The target was a YchJ-like middle NTF2-like domain-containing protein from the PVC group.

Target sequence: MHQKCLCHSNKPYEDCCKPFHLETQYPDPVQLMRSRFSAYALGLVNYIIETTHKEHPDFKKDLDVWKEEIEFFCEATEFVNLKIMEKEIFQTQANVTFIAYLKQDGNSIKLFEKSLFLKENERWLYHSGQVELLK

Starting nanobody (VHH) binder, numbered sequentially: QVQLVESGGGLVQAGGSLRLSCAASGFTLDIYDAWWYRQAPGKEREWVAAISPNGSLIWYADSVKGRFTISRDNAKNTVYLQMNSLKPEDTAVYYCNVKQIVYTSHFGSYWGQGTQVTVSA

Predicted starting complex, target first:
């Protein structure tokens, strides 16, 4: 059975984010951003944690607490759509700018984010982002 | 400047009730998940309740289920914890925490300074 990827790339999951979620391939920055979005939509909590840079404030939390916080967010949120606006990819850091379309408790939310990704040991990791709520 | 301020703690006899408030300033709560945590002396901080931005999803820790009620009033930019049937085991500093939208730079940990709840036998 064919299923479109929940990152909204319009590709089948098997040909889009699944290899990254199974860790058989490592994503580039745009693929990482998309695969984290679909991971939230699928509730793949360990993927979110493992692709987060260790300098992220949440990395210092008790792991069980952090997992429950992510799971709560995934259950409370519908991940409706994703649009890539810009990308700037350098040797060891990258910026990906996107709009995420979410629904929480029946309310539509449109988020603009410029995300920073850092490369460590040949793997890209999510570091931080500048977020703005669009109206 | 972002700030969360808890209030409503105090000393209460077992079986009594308290209502905690967590007021936000410098930002609006309406897109944040809100959590209450507590920390007893010599113990690790633990979550007790969580509420989604519009209140449609609410979680309670097993130890407080049926006794505590979390709520929010987004127009007042405030989260509440109604604590009923209090037990000495509920004695702790209670912290309010809000989390930014998940795939922003982090789970947005803005913490209050805490409010003490002491339940006497």

All structures and binding effects described here came from computation rather than measurement.

## Trial 1: L57T

The L57T substitution in CDR2 seemed to hurt predicted binding. The binder's leucine had rested against target F72, E75 and A76, whereas threonine reached only the first two. Losing the nonpolar contact with A76 may have outweighed a new one between binder V102 and target L111. The starting design remained the baseline.

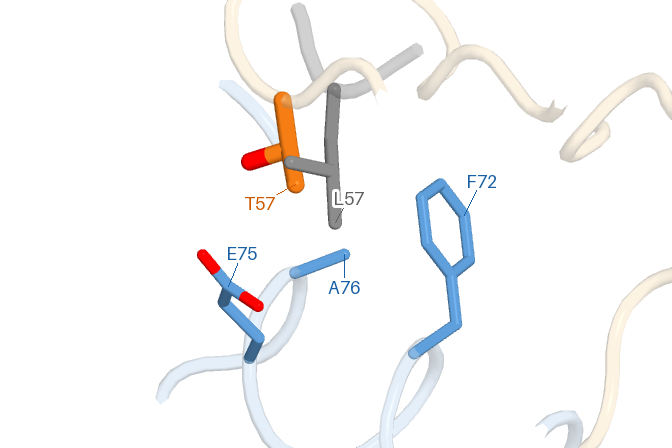
L57T beside target F72, E75 and A76, with the old side chain in gray, the new one in orange and target residues in blue. Only one of the repeated predictions is pictured each time, with dashes for its possible hydrogen bonds; the text counts only contacts that most of the models share.

## Trial 2: I31T/A50G

Modelling I31T/A50G suggested far poorer binding, and the pair was dropped. Binder I31 in CDR1 had only grazed target Q104 and L133, while A50 in CDR2 lay against target F72. The variant could not be placed reliably. Removing the alanine methyl from beside that aromatic ring was a plausible cause, although neither substitution was tested alone.

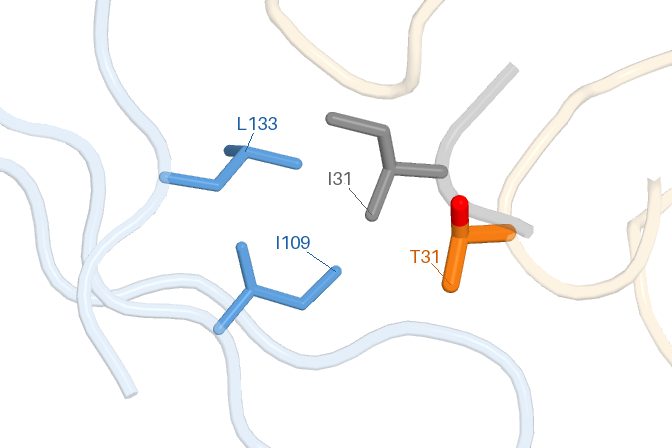
I31T with target I109 and L133.

## Trial 3: W35K/S52M

W35K/S52M was predicted to impair binding severely and was discarded. Binder W35 in CDR1 had covered target E69 and F72, and S52 in CDR2 had hydrogen-bonded to target D105. No dependable complex emerged. Lysine lacks the broad indole face and methionine lacks the hydroxyl, so either loss could have been responsible.

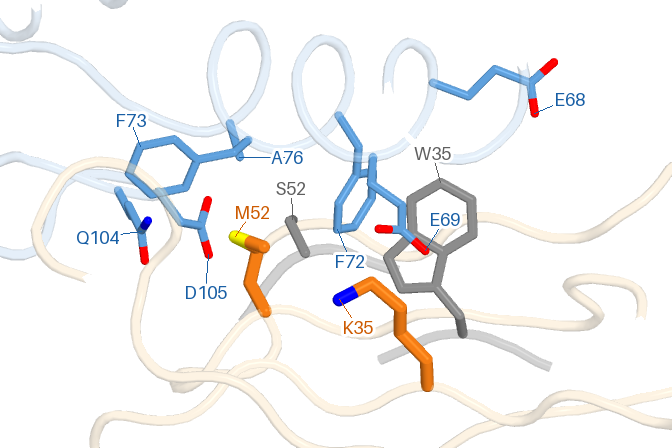
W35K and S52M among target E68, E69, F72, Q104 and D105.

## Trial 4: S56R/F107Y

The S56R/F107Y variant was expected to bind about as strongly as the baseline, which was kept. In CDR2, arginine touched target D105 without the hydrogen bond that serine had made. In CDR3, position 107 lost its contact with target D58, while binder Y103 gained a backbone hydrogen bond to target Y40. These differences may have offset one another.

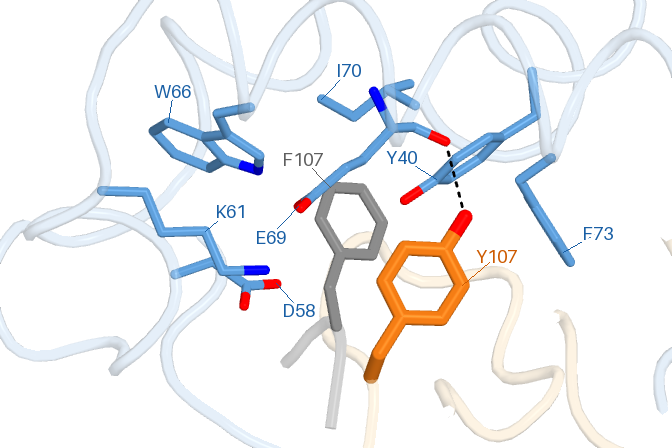
F107Y with target Y40, D58, K61 and I70.

## Trial 5: S109D

For S109D, predicted affinity was essentially flat, and the baseline stood. Neither serine nor aspartate at this CDR3 position made a lasting contact with the target, which probably explained why the added charge mattered so little.

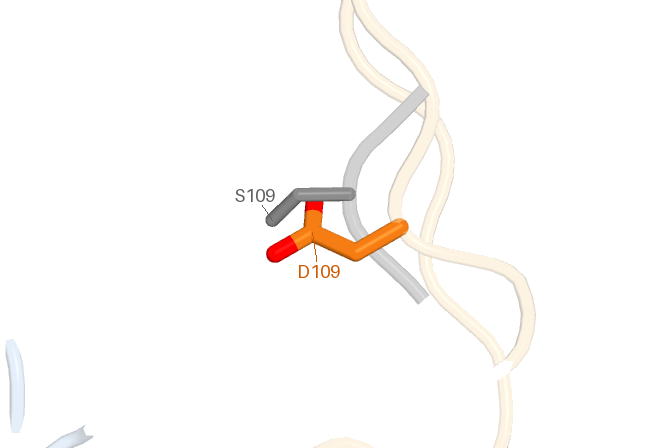
S109D, with the old binder superimposed on the new pose and no target residue near enough to draw.

## Trial 6: L57I/F107H

The L57I/F107H pair seemed to do little to predicted binding and was not retained. Isoleucine at binder position 57 kept target F72 and A76 but lost E75, apparently preserving the useful hydrophobic contact. Histidine at 107 left target D58 and only brushed H56, G129 and V131. Elsewhere, binder I31 settled against target L133.

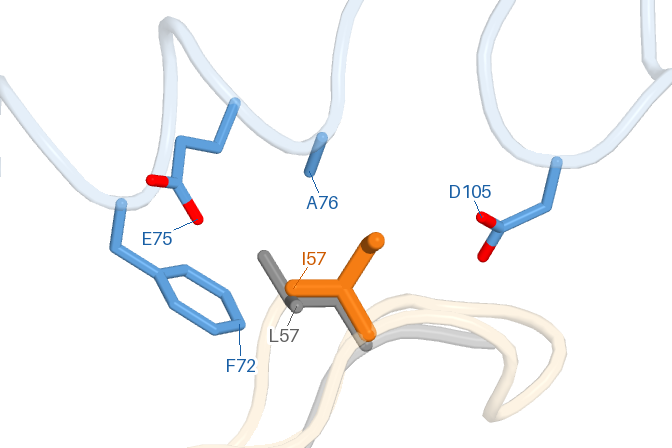
L57I beside target F72, E75, A76 and D105.

## Trial 7: S56K/I101F

Modelling S56K/I101F pointed to poorer binding, so the baseline was unchanged. Lysine touched target D105 but gave up the serine's hydrogen bond. In CDR3, phenylalanine kept the isoleucine's contact with target F73 and lost that with L111. Because a similar basic residue at 56 had been tolerated in trial 4, the bulky ring at 101 was the likelier cause, though this was not isolated.

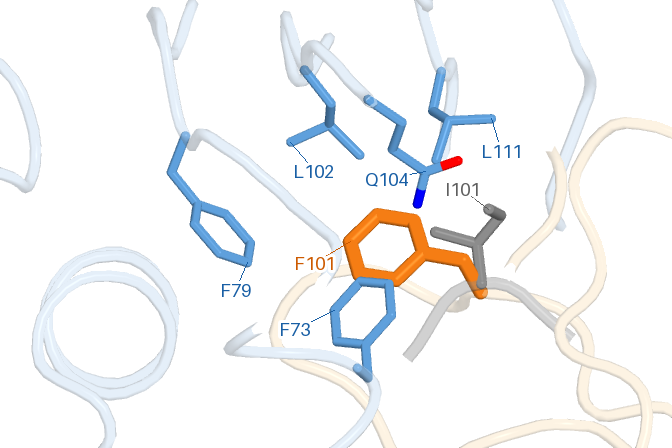
I101F among target F73, F79, L102, Q104 and L111.

## Trial 8: N54Q/S56G

N54Q/S56G was predicted to improve binding and became the baseline. Both positions lay in the CDR2 turn around target D105. Binder Q54 kept its own backbone hydrogen bond to D105 but lost the asparagine's bond to the target backbone, and G56 bonded to D105 through its main chain. Binder I31 also gained contact with target L133. Glycine may have helped the turn present its backbone amides to the carboxylate, but the two contributions could not be separated.

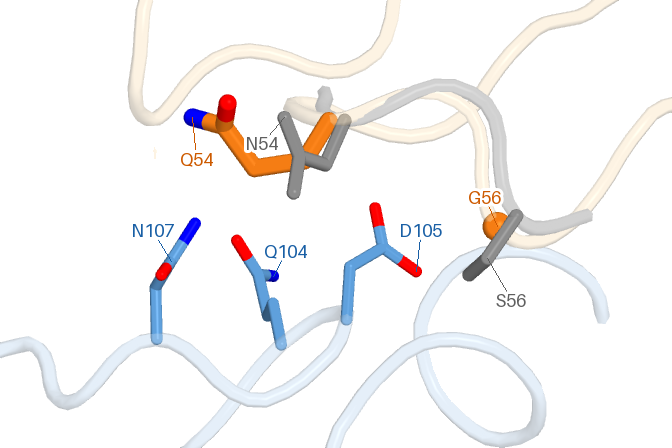
N54Q and S56G near target Q104, D105 and N107.

## Trial 9: G55Y/F107P

The G55Y/F107P variant was expected to bind far less strongly and was set aside. In the baseline, the backbone of binder G55 hydrogen-bonded to target D105, while that of F107 bonded to target D58 and the residue also lay against I70. The variant's placement was uncertain. Tyrosine could have strained the CDR2 turn, and proline, which restricts the backbone and has no amide hydrogen, could have distorted CDR3.

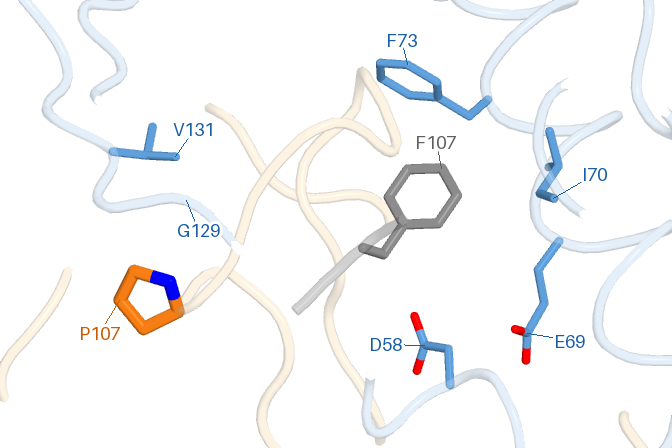
F107P, superimposed on the earlier design's pose, with target D58, E69, I70 and F73.

## Trial 10: I31T/G108D

With I31T/G108D, predicted affinity rose, and both substitutions were carried forward. Binder position 31 lost its contact with target L133, and 108 in CDR3 lost a marginal one with target D58. Neither new residue engaged the target steadily, so their direct contacts did not explain the gain. Binder Y103 did acquire hydrogen bonds to the backbone of target M33 and F37, perhaps reflecting a shift in CDR3. The result also strengthened the suspicion of A50G in trial 2.

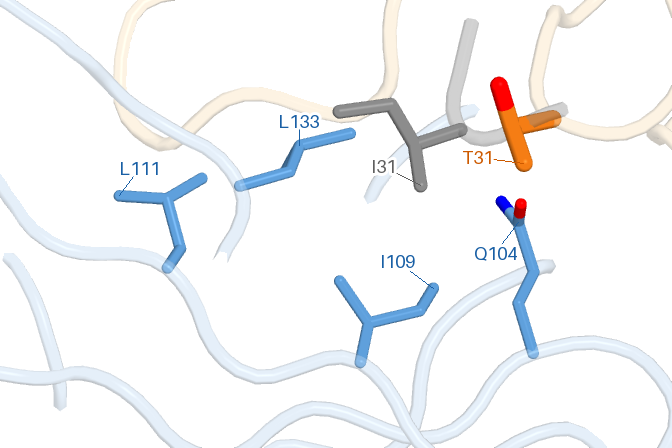
I31T with target Q104, I109, L111 and L133.

## Trial 11: T104R/S105D

The T104R/S105D pair in CDR3 seemed to hurt predicted binding greatly and was rejected. Binder T104 had rested on target Y126, whereas arginine merely skimmed H56, E113, Y126 and V131. The new aspartate lost the serine's faint contact with target D58. Hydrogen bonds also disappeared between binder framework W47 and target E68, and between binder Y103 and the target backbone, suggesting that the added bulk or charge disturbed the wider interface.

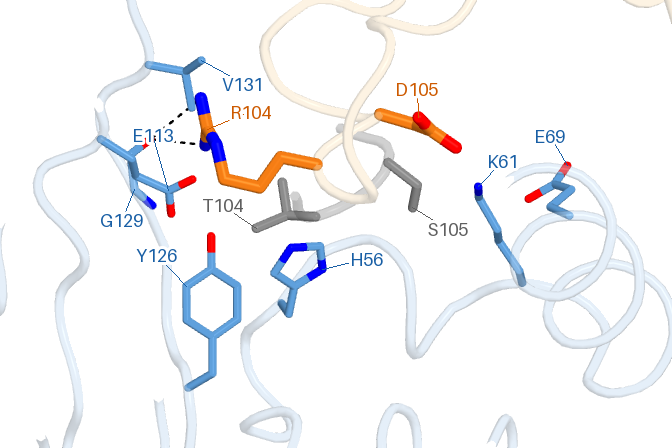
T104R and S105D near target H56, K61, E113, Y126 and V131.

## Trial 12: L57T/I101V

Modelling L57T/I101V suggested roughly unchanged binding, and the baseline was kept. Valine held target F73 and I109 but no longer reached Q104, and binder S52 lost contact with target F72. Threonine at 57 retained target F72, E75 and, unlike in trial 1, A76, which may have been why it was tolerated here.

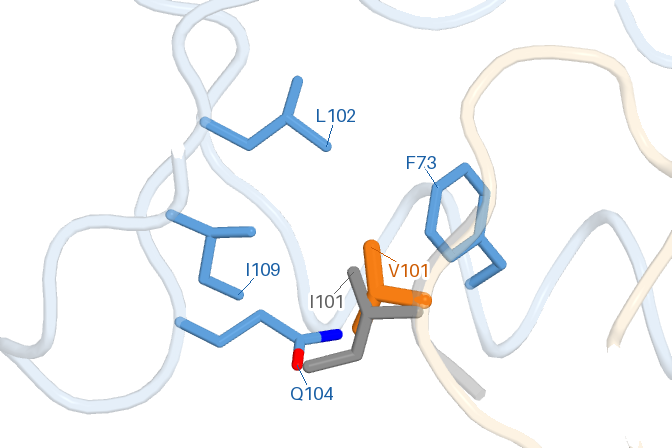
I101V among target F73, L102, Q104 and I109.

## Trial 13: L57G

L57G was predicted to impair binding severely and was not adopted. Glycine removed the entire side chain that had covered target F72, E75 and A76, and no reliable binding mode was found. This single substitution implied that position 57 needed a side chain against the target helix, although extra loop flexibility could also have contributed.

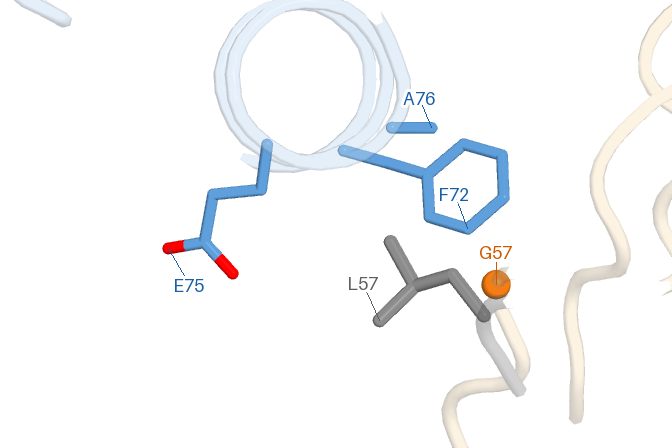
L57G beside target F72, E75 and A76.

## Trial 14: G56E/Y103S

The G56E/Y103S variant was expected to bind about as strongly as the baseline and did not replace it. Glutamate preserved the backbone hydrogen bond to target D105, despite bringing like charges together. Binder Y103 had contacted target M33, R36, F37, Y40 and F98 and made several hydrogen bonds, whereas serine touched only F37. Binder T104 moved from target Y126 to M33. The contacts did not explain why so extensive a loss cost so little.

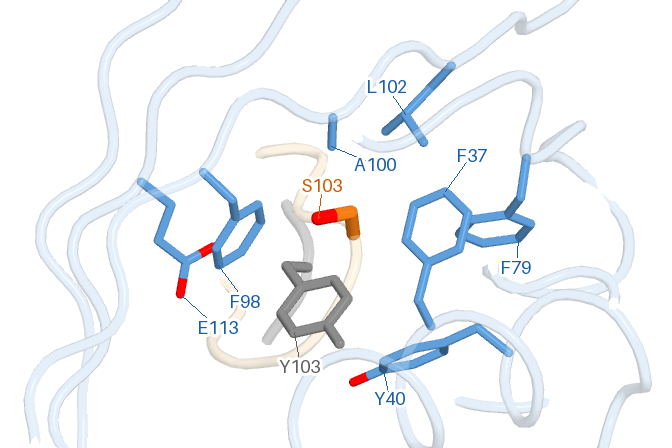
Y103S with target F37, Y40, F79 and F98.

## Trial 15: G55E/I101G

For G55E/I101G, predicted affinity fell sharply, leaving the baseline in place. Binder G55 had bonded through its backbone to target D105, and I101 had nestled against target F73, Q104 and I109. The variant gave no trustworthy structure. Glutamate might have strained the turn or repelled D105, while glycine at 101 removed a hydrophobic side chain.

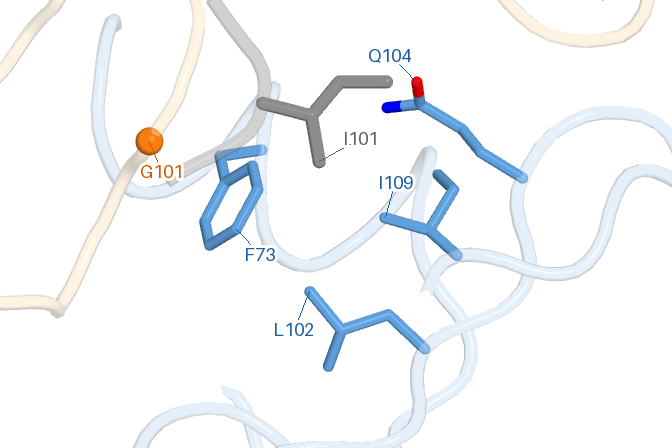
I101G, superimposed on the earlier design's pose, with target F73, L102, Q104 and I109.

## Trial 16: I51M/T104A

The I51M/T104A pair seemed to leave predicted binding unchanged and was not kept. Either residue at CDR2 position 51 scarcely reached target F72. Alanine at 104 stayed against target Y126 and formed a backbone hydrogen bond to it, so the threonine hydroxyl appeared dispensable.

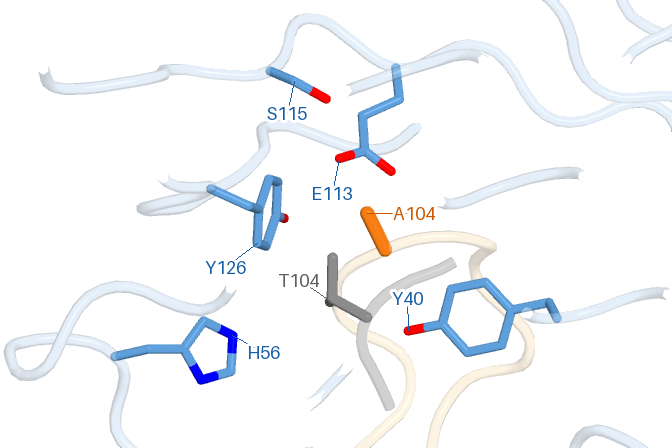
T104A near target Y40, H56, E113 and Y126.

## Trial 17: Y103L

Modelling Y103L indicated similar binding, and tyrosine was retained. Leucine lost the hydrogen bonds to the backbone of target M33 and F37 and the contacts with M33 and R36. It kept target F37, Y40 and F98, including its backbone bond to Y40, and added F73 and F79. Nonpolar contact in this aromatic pocket may have compensated for the missing hydroxyl.

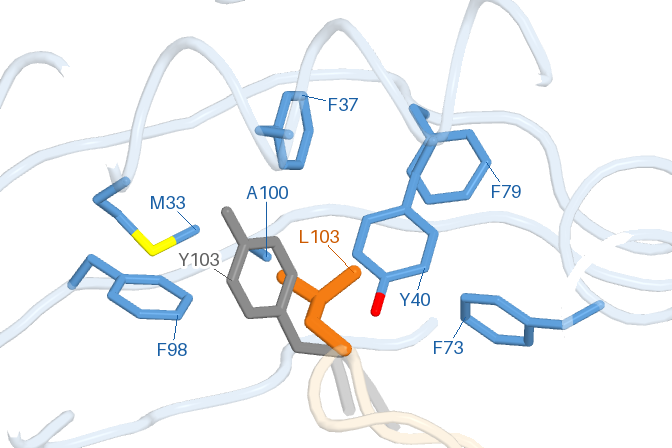
Y103L among target M33, F37, Y40, F73, F79 and F98.

## Trial 18: P53T

P53T was predicted to improve binding and joined the baseline. Proline in CDR2 had simply leaned on target Q104. Threonine kept that contact, hydrogen-bonded to Q104 and added backbone bonds to both Q104 and D105, while binder S52 also reached Q104. A free amide and a hydroxyl probably suited this polar site well enough to outweigh the losses elsewhere: binder W59 and I101 parted from target E75 and Q104, respectively, and binder Y103 lost its bond to the target F37 backbone.

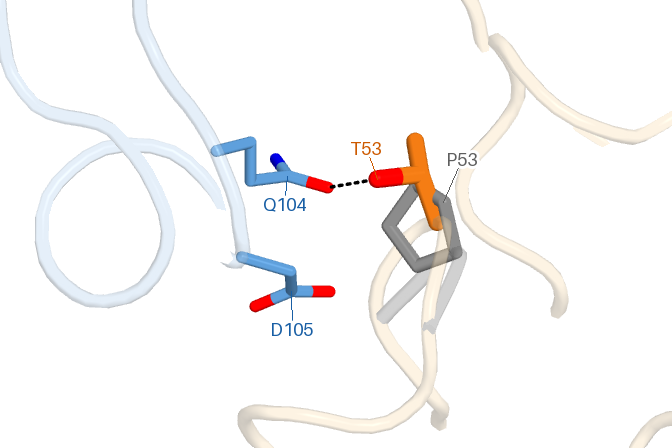
P53T beside target Q104 and D105.

## Final design and target preferences

The best design carried I31T/P53T/N54Q/S56G/G108D and was predicted to bind far better than the start, with a confidently modelled interface. In that model, binder T31 touched target L133, and binder D108 formed a salt bridge with target K61 while lying near the like charges of D58 and E69.

Final sequence: QVQLVESGGGLVQAGGSLRLSCAASGFTLDTYDAWWYRQAPGKEREWVAAISTQGGLIWYADSVKGRFTISRDNAKNTVYLQMNSLKPEDTAVYYCNVKQIVYTSHFDSYWGQGTQVTVSA

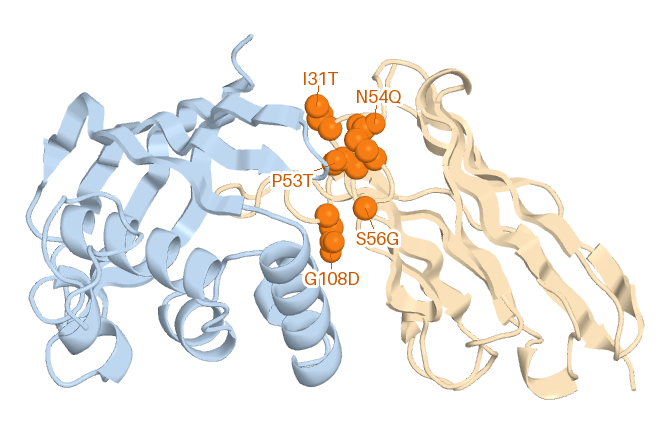
The final complex, with the target in pale blue, the binder in pale orange and side chains that differ from the start as orange spheres.

The predictions favored a binder that covered target F72 with D33, W35, A50, L57 and W59, and met the acidic side of the same helix through hydrogen bonds from W47 to E68 and Y37 to E69, plus a salt bridge from K99 to E69. Aliphatic side chains suited binder positions 57 (leucine or isoleucine) and 101 (isoleucine or valine). Around target Q104 and D105, the preference was for a CDR2 turn rich in backbone hydrogen bonds, with S52, T53, Q54 and glycines at 55 and 56. Binder position 103 accepted tyrosine, leucine and, in one pair, serine, while small residues suited 104 beside target Y126.

The predictions disfavored glycine at binder position 57, and threonine there was tolerated in only one of two settings. A50G, W35K, S52M, replacement of G55, glycine or phenylalanine at 101, T104R, S105D and F107P also appeared best avoided, although each was seen only in a pair and none could be blamed alone.